# Reshaping a nanobody surface against adenosylcobinamide kinase

The target is adenosylcobinamide kinase from Bacillales, an enzyme of cobalamin (vitamin B12) biosynthesis. The binder is a nanobody, a single antibody domain that reaches its target mainly through three loops, CDR1, CDR2 and CDR3. Every structure and every effect on binding described here is computed, not measured, so whether any of these designs really binds is unknown. Residues are numbered sequentially along each chain.

Target sequence: MIKTPSLIFISGGVRSGKSSFAERKAVEIANELGGQLNYLATGVPSDPEMRLRINKHKQDRVAGKYCWETIEQSNQIEKIADRLNGQDIILLDCVTTLLNNELFFSEQEWTEPFLNSVSDRIITGIKCIKNRAKTLIVVSNEVLYEPLDGNTIVFTYGRILGKIHQLLVKEADQAFLVEAGVPIVMKGVIR

Starting nanobody: QVQLQESGGGLVQAGGSLRLSCAASGNTIAGFFVGWYRQAPGKEREFVAGILDRKTEYADSVKGRFTISRDNAKNTVYLQMNSLKPEDTAVYYCAAIDLVESIEYWGQGTQVTVSS

A model of the two together, with the target as the first chain:
Amino acid sequence: MIKTPSLIFISGGVRSGKSSFAERKAVEIANELGGQLNYLATGVPSDPEMRLRINKHKQDRVAGKYCWETIEQSNQIEKIADRLNGQDIILLDCVTTLLNNELFFSEQEWTEPFLNSVSDRIITGIKCIKNRAKTLIVVSNEVLYEPLDGNTIVFTYGRILGKIHQLLVKEADQAFLVEAGVPIVMKGVIR
Amino acid sequence: QVQLQESGGGLVQAGGSLRLSCAASGNTIAGFFVGWYRQAPGKEREFVAGILDRKTEYADSVKGRFTISRDNAKNTVYLQMNSLKPEDTAVYYCAAIDLVESIEYWGQGTQVTVSS
């Protein structure tokens, strides 16, 4: 018996190929099981990398390759849930951009209650989308940099992102780490 | 990608002021965390001041004397250093961190020497 994964989590560093792998995974599901491909872009409208990916999807549609719809939602992602149904395949790109947007959505001090509310909103929003979609694929960045001495802002950001990643792996049916273009299974069974 | 160039260092007497600049090229750093760090001979590098969007942070040893600011139109971050002390003598480094992509960029440093 083959079960369609409800949530797939994909992480990797800069230029790891994680976004390309995530797109291929979404297309595989659509080709094998049907469904409408949706690119959920969490970048702000001026984000040049997001614009390039959106333009590629438009070109692919014109060329008759893949019919990606685009949903632009930079924060409060639960708001898209009402427009979804069990035939939607959602590629959320990406969690680190979403976290940045949620942290600066309001002018709040980074208290523990505030930080917890941000992580809870992101996880709850992902669960809402997961429950309405055929499959939700979530992309995030791994933090791979030299330790910096003593600054609270960078440390706090990394801690909250790490918490979100742990919760996403717990919720996911499959999890992958992409390194140098090679996906590594961290959770679940490869079919 | 992003290149950082510090400037504004030099020799100054105690009680004096200097303004350091960290000019970025190659891409905007407007959305990045930007920090100033310093390292005196024989000591570990230490955090001095940082800015992310509207949020600033200072090491206790410089609070009230140093001010970090940014000019996004010039793609530049500044460190205004007032009431300088001999213990502020160090090489000052600018770092810009793209927290979304997890990429760090570092300048080559600028020497600040505070004479008594």

The modelled site on the target combines helices and loops. One helical stretch offers Thr96, Thr97, Asn100 and Phe104, with Glu107 and Trp110 in the loop that follows. Another offers Thr152, Ile153, Val154 and Tyr157, preceded by Asn151. Between them lie Asn141 and the loop from Glu142 to Leu148, and Val14 sits at another edge. The surface is therefore mixed: greasy and aromatic patches, exposed backbone and several acidic side chains.

In the starting model, CDR2 covers Phe104, Trp110 and Ile153, while CDR3 runs from Tyr157 past Thr96 to Val14. Phe33 in CDR1 rests on Asn151, Ile153 and Val154. This design is the first reference. Each variant is compared with the current reference and replaces it only if it is predicted to bind better.

## Arg54His

The variant Arg54His changes one CDR2 residue of the binder. It is predicted to bind about as well as the reference, which stays as it is. Arg54 forms a salt bridge with the target's Glu107 and lies against it. His54 keeps the touch but loses the salt bridge. A likely reading is that this ion pair, at the edge of the site, adds little to the predicted binding.

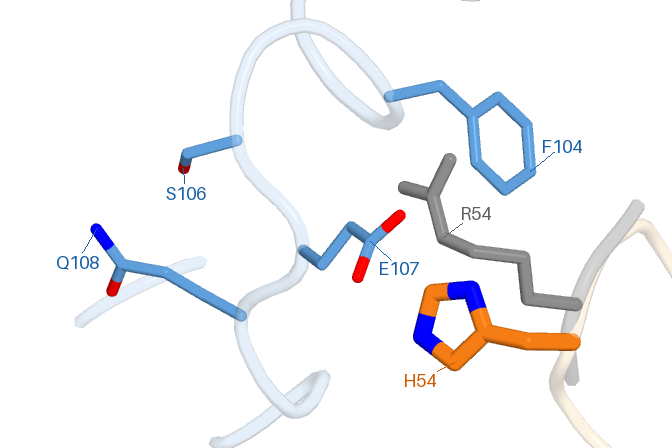
Arg54His in CDR2, with the old side chain in gray, the new one in orange and target residues including Phe104 and Glu107 in blue. In every panel, a dashed line is a polar contact in that particular model; only those that persist from model to model count as bonds in the text.

## Leu99Phe + Ser102Tyr + Glu104Gly

The variant Leu99Phe + Ser102Tyr + Glu104Gly changes three CDR3 residues. The model makes it less likely to bind than the reference, so none of the edits is kept. Phe99 still covers the target's Val154 and Tyr157, as Leu99 does. Ser102 gives up its side-chain hydrogen bond to the backbone of Glu142, and Tyr102 leans on Val143, Leu144 and Tyr157 instead. Gly104 loses the contact that Glu104 makes with Tyr145, and the unedited Val100 no longer touches Thr96. The bulkier residues may disturb how the loop sits, but the three edits cannot be separated.

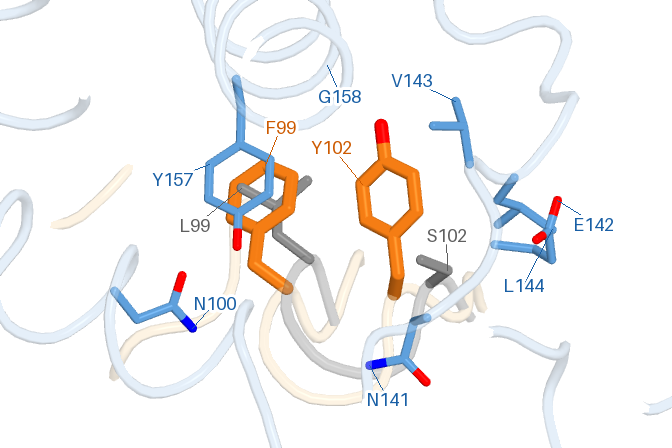
Leu99Phe and Ser102Tyr in CDR3, near the target's Glu142, Val143, Leu144 and Tyr157.

## Phe33Tyr

The variant Phe33Tyr changes one CDR1 residue. It is favored by the calculation over the reference and becomes the new reference. Tyr33 keeps all of Phe33's contacts with the target's Asn151, Ile153 and Val154, and adds a hydrogen bond to Asn151. The probable benefit is that the ring stays while its new hydroxyl meets a polar neighbor. In CDR3, Ile97 also reaches Tyr145, and Ser102 gains a hydrogen bond to the backbone of Leu144.

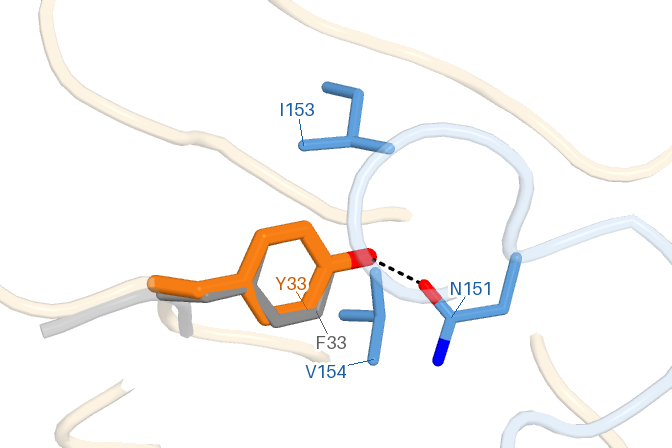
Phe33Tyr in CDR1, beside the target's Asn151, Ile153 and Val154.

## Ile103Thr

The variant Ile103Thr changes one residue late in CDR3. The calculation finds it essentially neutral, and the reference keeps Ile103. Both side chains rest on the target's Val14. The contacts gained by Ile97 and Ser102 in the previous variant disappear, yet the prediction hardly moves. With a single small neighbor to cover, this position probably asks little of its side chain.

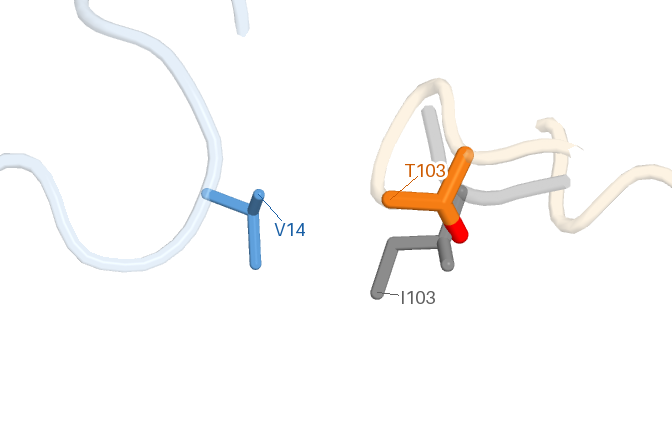
Ile103Thr in CDR3, next to the target's Val14.

## Glu57Trp + Ile97Met + Val100Met

The variant Glu57Trp + Ile97Met + Val100Met changes one CDR2 residue and two CDR3 residues. It is predicted to be strongly harmful, and the reference is unchanged. In the reference, Glu57 hydrogen-bonds through its side chain to the backbone of Thr152 and Ile153 and to Thr152 itself. Val100 uses its own backbone to bond with Thr96 and Asn141, while its small side chain sits among Thr96, Thr97 and Asn100. Ile97 touches Tyr145. In the variant, the model does not settle on a placement for any of the three new residues. Trp57 cannot replace the carboxylate's hydrogen bonds, which may contribute, but no single edit can be blamed.

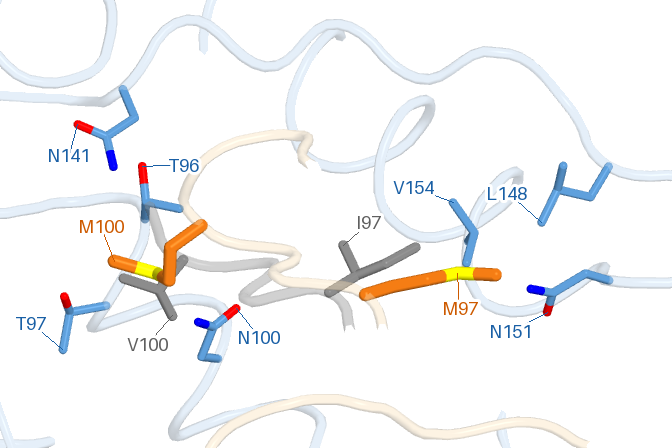
Ile97Met and Val100Met in CDR3, around the target's Thr96, Thr97, Asn100 and Asn141.

## Asp53Arg + Arg54Tyr + Glu101Arg

The variant Asp53Arg + Arg54Tyr + Glu101Arg changes two neighbors in CDR2 and one residue in CDR3. It is more likely to bind than the reference, by the model, and all three edits are carried forward. Arg53 stays against the target's Phe104, as Asp53 was. Tyr54 gives up the salt bridge to Glu107 but now lies on both Phe104 and Glu107. The largest change is at 101: Glu101 has only fleeting contact with Val14 and Asn141, whereas Arg101 forms a salt bridge with Asp47 and rests on Glu49. Placing a positive charge beside two acidic residues plausibly helps, though the trio was tested only together. Some contacts are lost: Tyr33 no longer rests on Asn151, and Glu57 loses its bond to the Thr152 side chain.

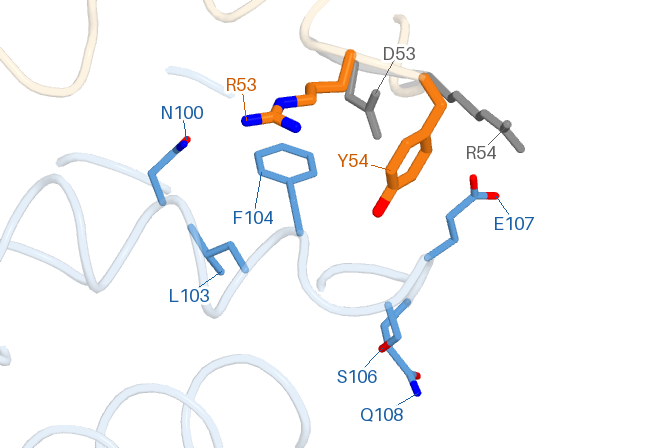
Asp53Arg and Arg54Tyr in CDR2, near the target's Phe104 and Glu107.

## Lys55Leu

The variant Lys55Leu changes one CDR2 residue. The modelled interaction gets stronger, and Leu55 enters the reference. Lys55 lies on the target's Trp110 and Ile153; Leu55 lies on Phe104 and Trp110. A nonpolar side chain probably suits this aromatic pair better than a charged one. Around it, Tyr33 regains its contact with Asn151 and Tyr54 reaches Gln108, while Ile97 and Ser102 lose contacts with the 143–145 stretch.

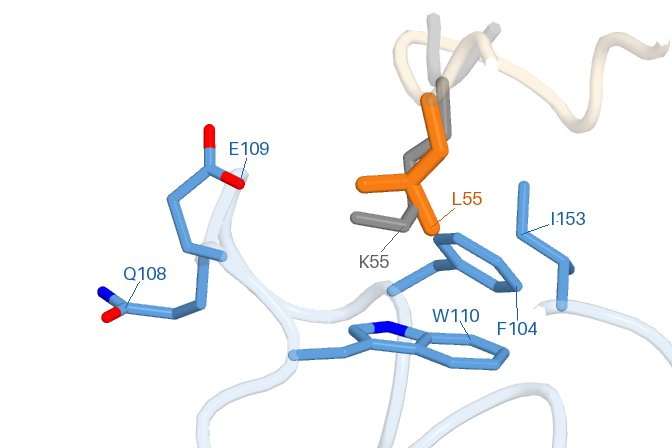
Lys55Leu in CDR2, facing the target's Phe104 and Trp110.

## Tyr33Lys

The variant Tyr33Lys returns to CDR1 with one edit. It is predicted to bind worse than the reference, which keeps Tyr33. Lys33 preserves the hydrogen bond to the target's Asn151 and still touches Ile153 and Val154, but it no longer rests on Asn151. Val100 also loses Thr97. Since the hydrogen bond survives, the loss more likely comes from replacing an aromatic ring with a charged chain over largely nonpolar neighbors.

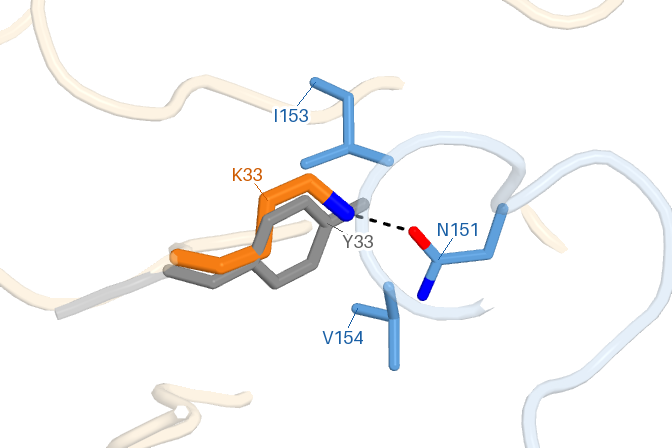
Tyr33Lys in CDR1, beside the target's Asn151, Ile153 and Val154.

## Val100Tyr

The variant Val100Tyr changes one residue in the middle of CDR3. It is disfavored by the calculation, and Val100 remains. Tyr100 keeps the backbone hydrogen bond to the target's Asn141 but loses the one to Thr96. Its side chain touches Cys94 and Thr96 and leaves Thr97 and Asn100. The probable cause is size: the larger residue does not fit as Val100 does without shifting the loop's contacts.

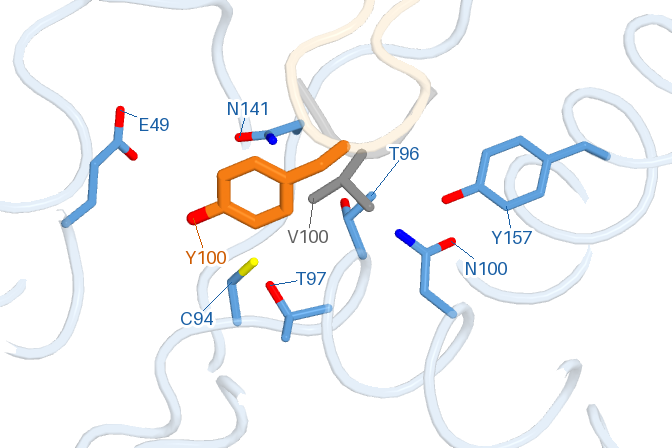
Val100Tyr in CDR3, among the target's Cys94, Thr96, Thr97, Asn100 and Asn141.

## Leu55Val + Leu99Val + Ser102Asn

The variant Leu55Val + Leu99Val + Ser102Asn changes one CDR2 residue and two in CDR3. It is predicted to bind far worse, so the reference stands. Val55 touches the target's Trp110 and Ile153 but loses Phe104. Val99 keeps Val154 and Tyr157. Asn102 bonds to the backbone of Leu144 rather than that of Glu142. Elsewhere, Phe47 leaves Asn151 and Val100 loses its backbone bond to Thr96, while Trp106 gains Leu148. Smaller side chains may cover the site less fully, but the contacts do not show which edit matters most.

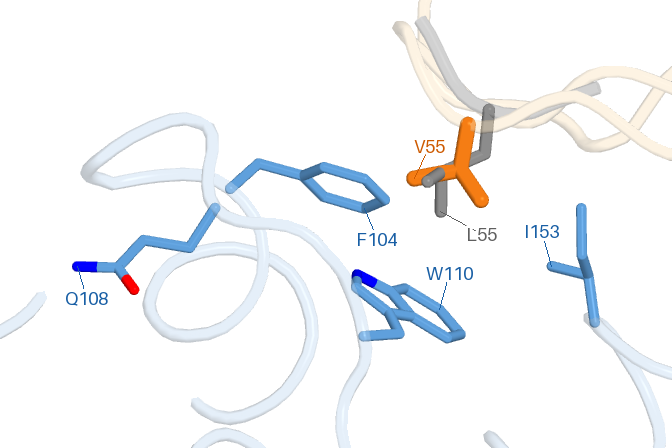
Leu55Val in CDR2, near the target's Phe104, Trp110 and Ile153.

## Arg53Tyr + Leu99Asp + Ile103Val

The variant Arg53Tyr + Leu99Asp + Ile103Val changes one CDR2 residue and two in CDR3. By the model it is much less likely to bind, and nothing is carried forward. Tyr53 keeps the target's Phe104 and adds a hydrogen bond to Asn100, while Val103 still covers Val14. Asp99 bonds to Tyr145 and touches Tyr157 but abandons Val154. Tyr33 loses both its hydrogen bond to Asn151 and its contact there, and Leu52 loses Trp110. A negative charge in place of a nonpolar side chain at 99 is a reasonable suspect, though not an isolated one.

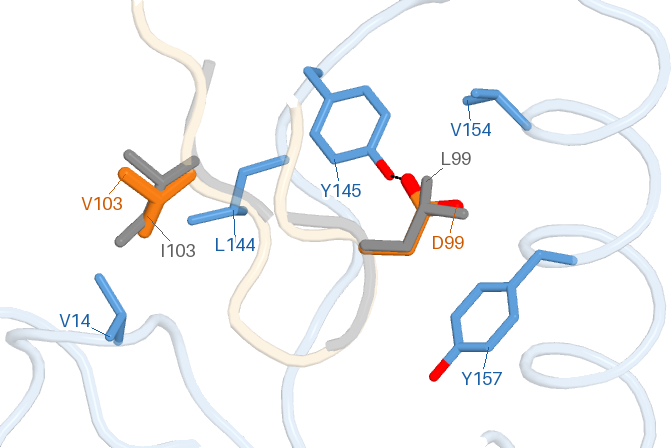
Leu99Asp and Ile103Val in CDR3, near the target's Val14, Tyr145, Val154 and Tyr157.

## Leu55Trp + Arg101Ser + Ser102Val

The variant Leu55Trp + Arg101Ser + Ser102Val changes one CDR2 residue and two neighbors in CDR3. The modelled interaction becomes much weaker, and the reference is retained. Trp55 touches more of the target, spanning Phe104, Gln108, Glu109 and Trp110, yet Tyr54 loses its contacts with Phe104 and Gln108. Ser101 cannot form Arg101's salt bridges with Asp47 and Glu49. Val102 cannot make Ser102's side-chain hydrogen bond to the Glu142 backbone, and rests on Tyr145 instead. Losing the charge pairing probably contributes, but the shares remain unknown.

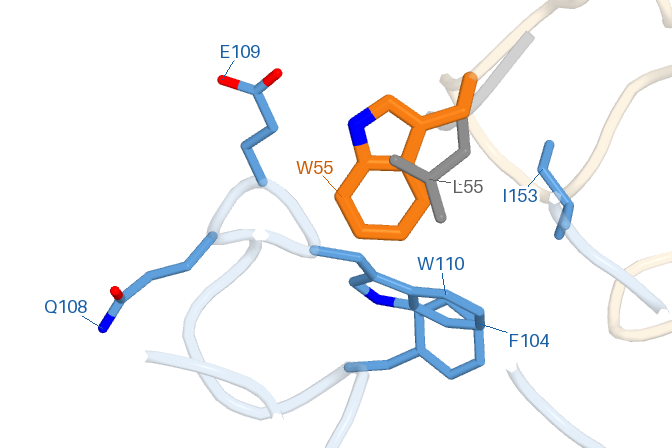
Leu55Trp in CDR2, near the target's Phe104, Gln108, Glu109 and Trp110.

## Glu104Ser

The variant Glu104Ser changes one residue near the end of CDR3. It is predicted to be harmless, with no clear gain, and Glu104 stays. Neither side chain holds a steady contact with the target, which fits the flat result. Small shifts elsewhere, a bond from Ser102 to the Leu144 backbone and the loss of Tyr33's contact with Asn151, leave the prediction about level.

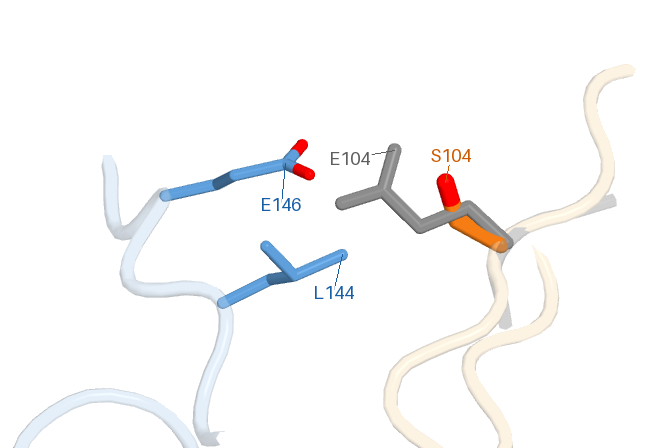
Glu104Ser in CDR3, with the target's Leu144 and Glu146 nearby.

## Arg53His

The variant Arg53His changes one CDR2 residue. The calculation rates it level with the reference, which keeps Arg53. Both side chains rest on the target's Phe104, and Ser102 again gains a bond to the Leu144 backbone. The shared contact probably explains why the swap matters so little.

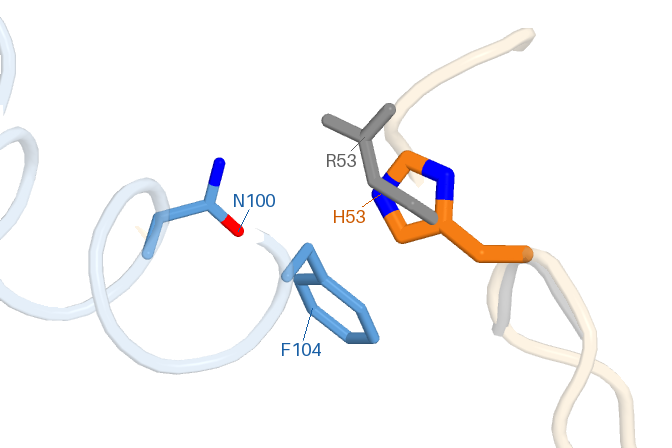
Arg53His in CDR2, near the target's Asn100 and Phe104.

## Leu55Asp

The variant Leu55Asp changes one CDR2 residue. It is predicted to be severely harmful, and Leu55 is kept. Asp55 loses the target's Phe104 and Trp110, leaving only a marginal touch on Ile153. Tyr54 also lets go of Phe104 and Gln108, including its hydrogen bond to the Gln108 backbone. A short, negatively charged side chain is likely a poor match for an aromatic patch.

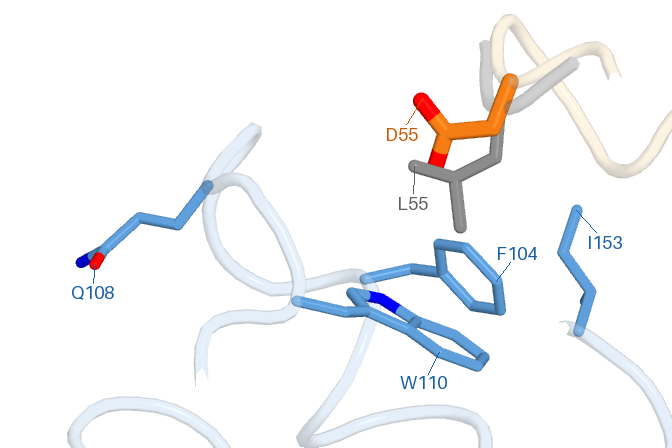
Leu55Asp in CDR2, near the target's Phe104, Trp110 and Ile153.

## Thr56Tyr

The variant Thr56Tyr changes one CDR2 residue. It is predicted to make no real difference, and Thr56 stays. Both Thr56 and the larger Tyr56 only graze the target's Ile153. Added size probably brings little when the side chain finds no new partner.

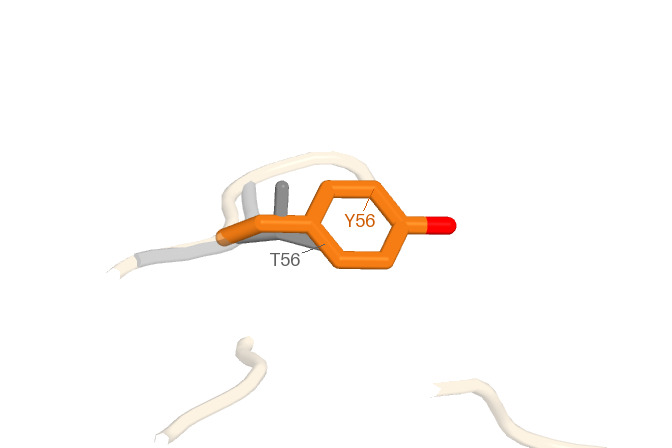
Thr56Tyr in CDR2, with no target residue close enough to be drawn.

## The final design

The overall best is the reference carrying Phe33Tyr, Asp53Arg, Arg54Tyr, Lys55Leu and Glu101Arg. It is predicted to bind far better than the starting nanobody, with a confidently modelled interface.

Final nanobody: QVQLQESGGGLVQAGGSLRLSCAASGNTIAGFYVGWYRQAPGKEREFVAGILRYLTEYADSVKGRFTISRDNAKNTVYLQMNSLKPEDTAVYYCAAIDLVRSIEYWGQGTQVTVSS

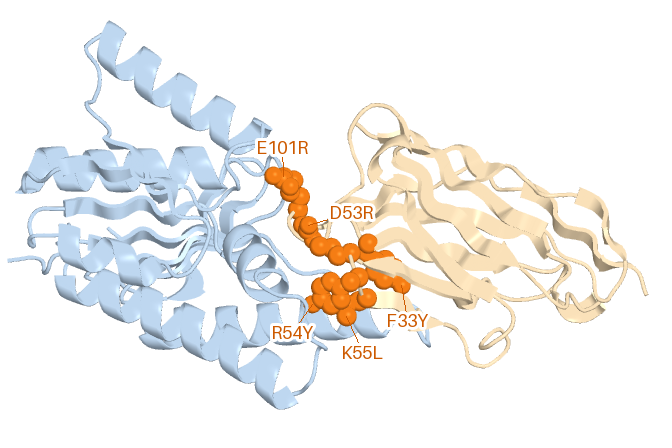
The whole modelled complex, with the target in pale blue, the nanobody in pale orange and the side chains that differ from the start as orange spheres.

## What this target wants from a binder

The predictions favor a nonpolar side chain of moderate size at 55, over the target's Phe104 and Trp110. Leucine improves on lysine there, and aspartate is strongly disfavored. Valine and tryptophan appear only in losing combinations, so their own effects remain open.

At 33, they favor an aromatic ring with a hydroxyl, able to cover Ile153 and Val154 while bonding to Asn151. Lysine keeps the bond but still loses ground. At 100, a small valine is the safer choice, since tyrosine alone is unfavorable and methionine appears only in a losing group.

Near Asp47 and Glu49, a positive charge at 101 looks promising. Arginine arrives in a winning trio and its removal falls in a losing one, but neither case isolates it. Tyrosine at 54 shares that winning trio, so its own value is equally uncertain.

Leu99, Ser102 and Glu57 also deserve caution. Each contacts the target, and every variant that changes them is predicted to be worse, though always alongside other edits. Their present roles are a nonpolar cover for Val154 and Tyr157 at 99, and side-chain hydrogen bonds to exposed backbone at 102 and 57.

Other positions are more forgiving: 53 accepts histidine for arginine, 103 accepts threonine for isoleucine, and single edits at 56 and 104 change little. Overall, the predictions favor matching nonpolar surface with nonpolar side chains and acidic surface with positive charge, and avoiding charge over the aromatic patch or extra bulk where the loop already fits.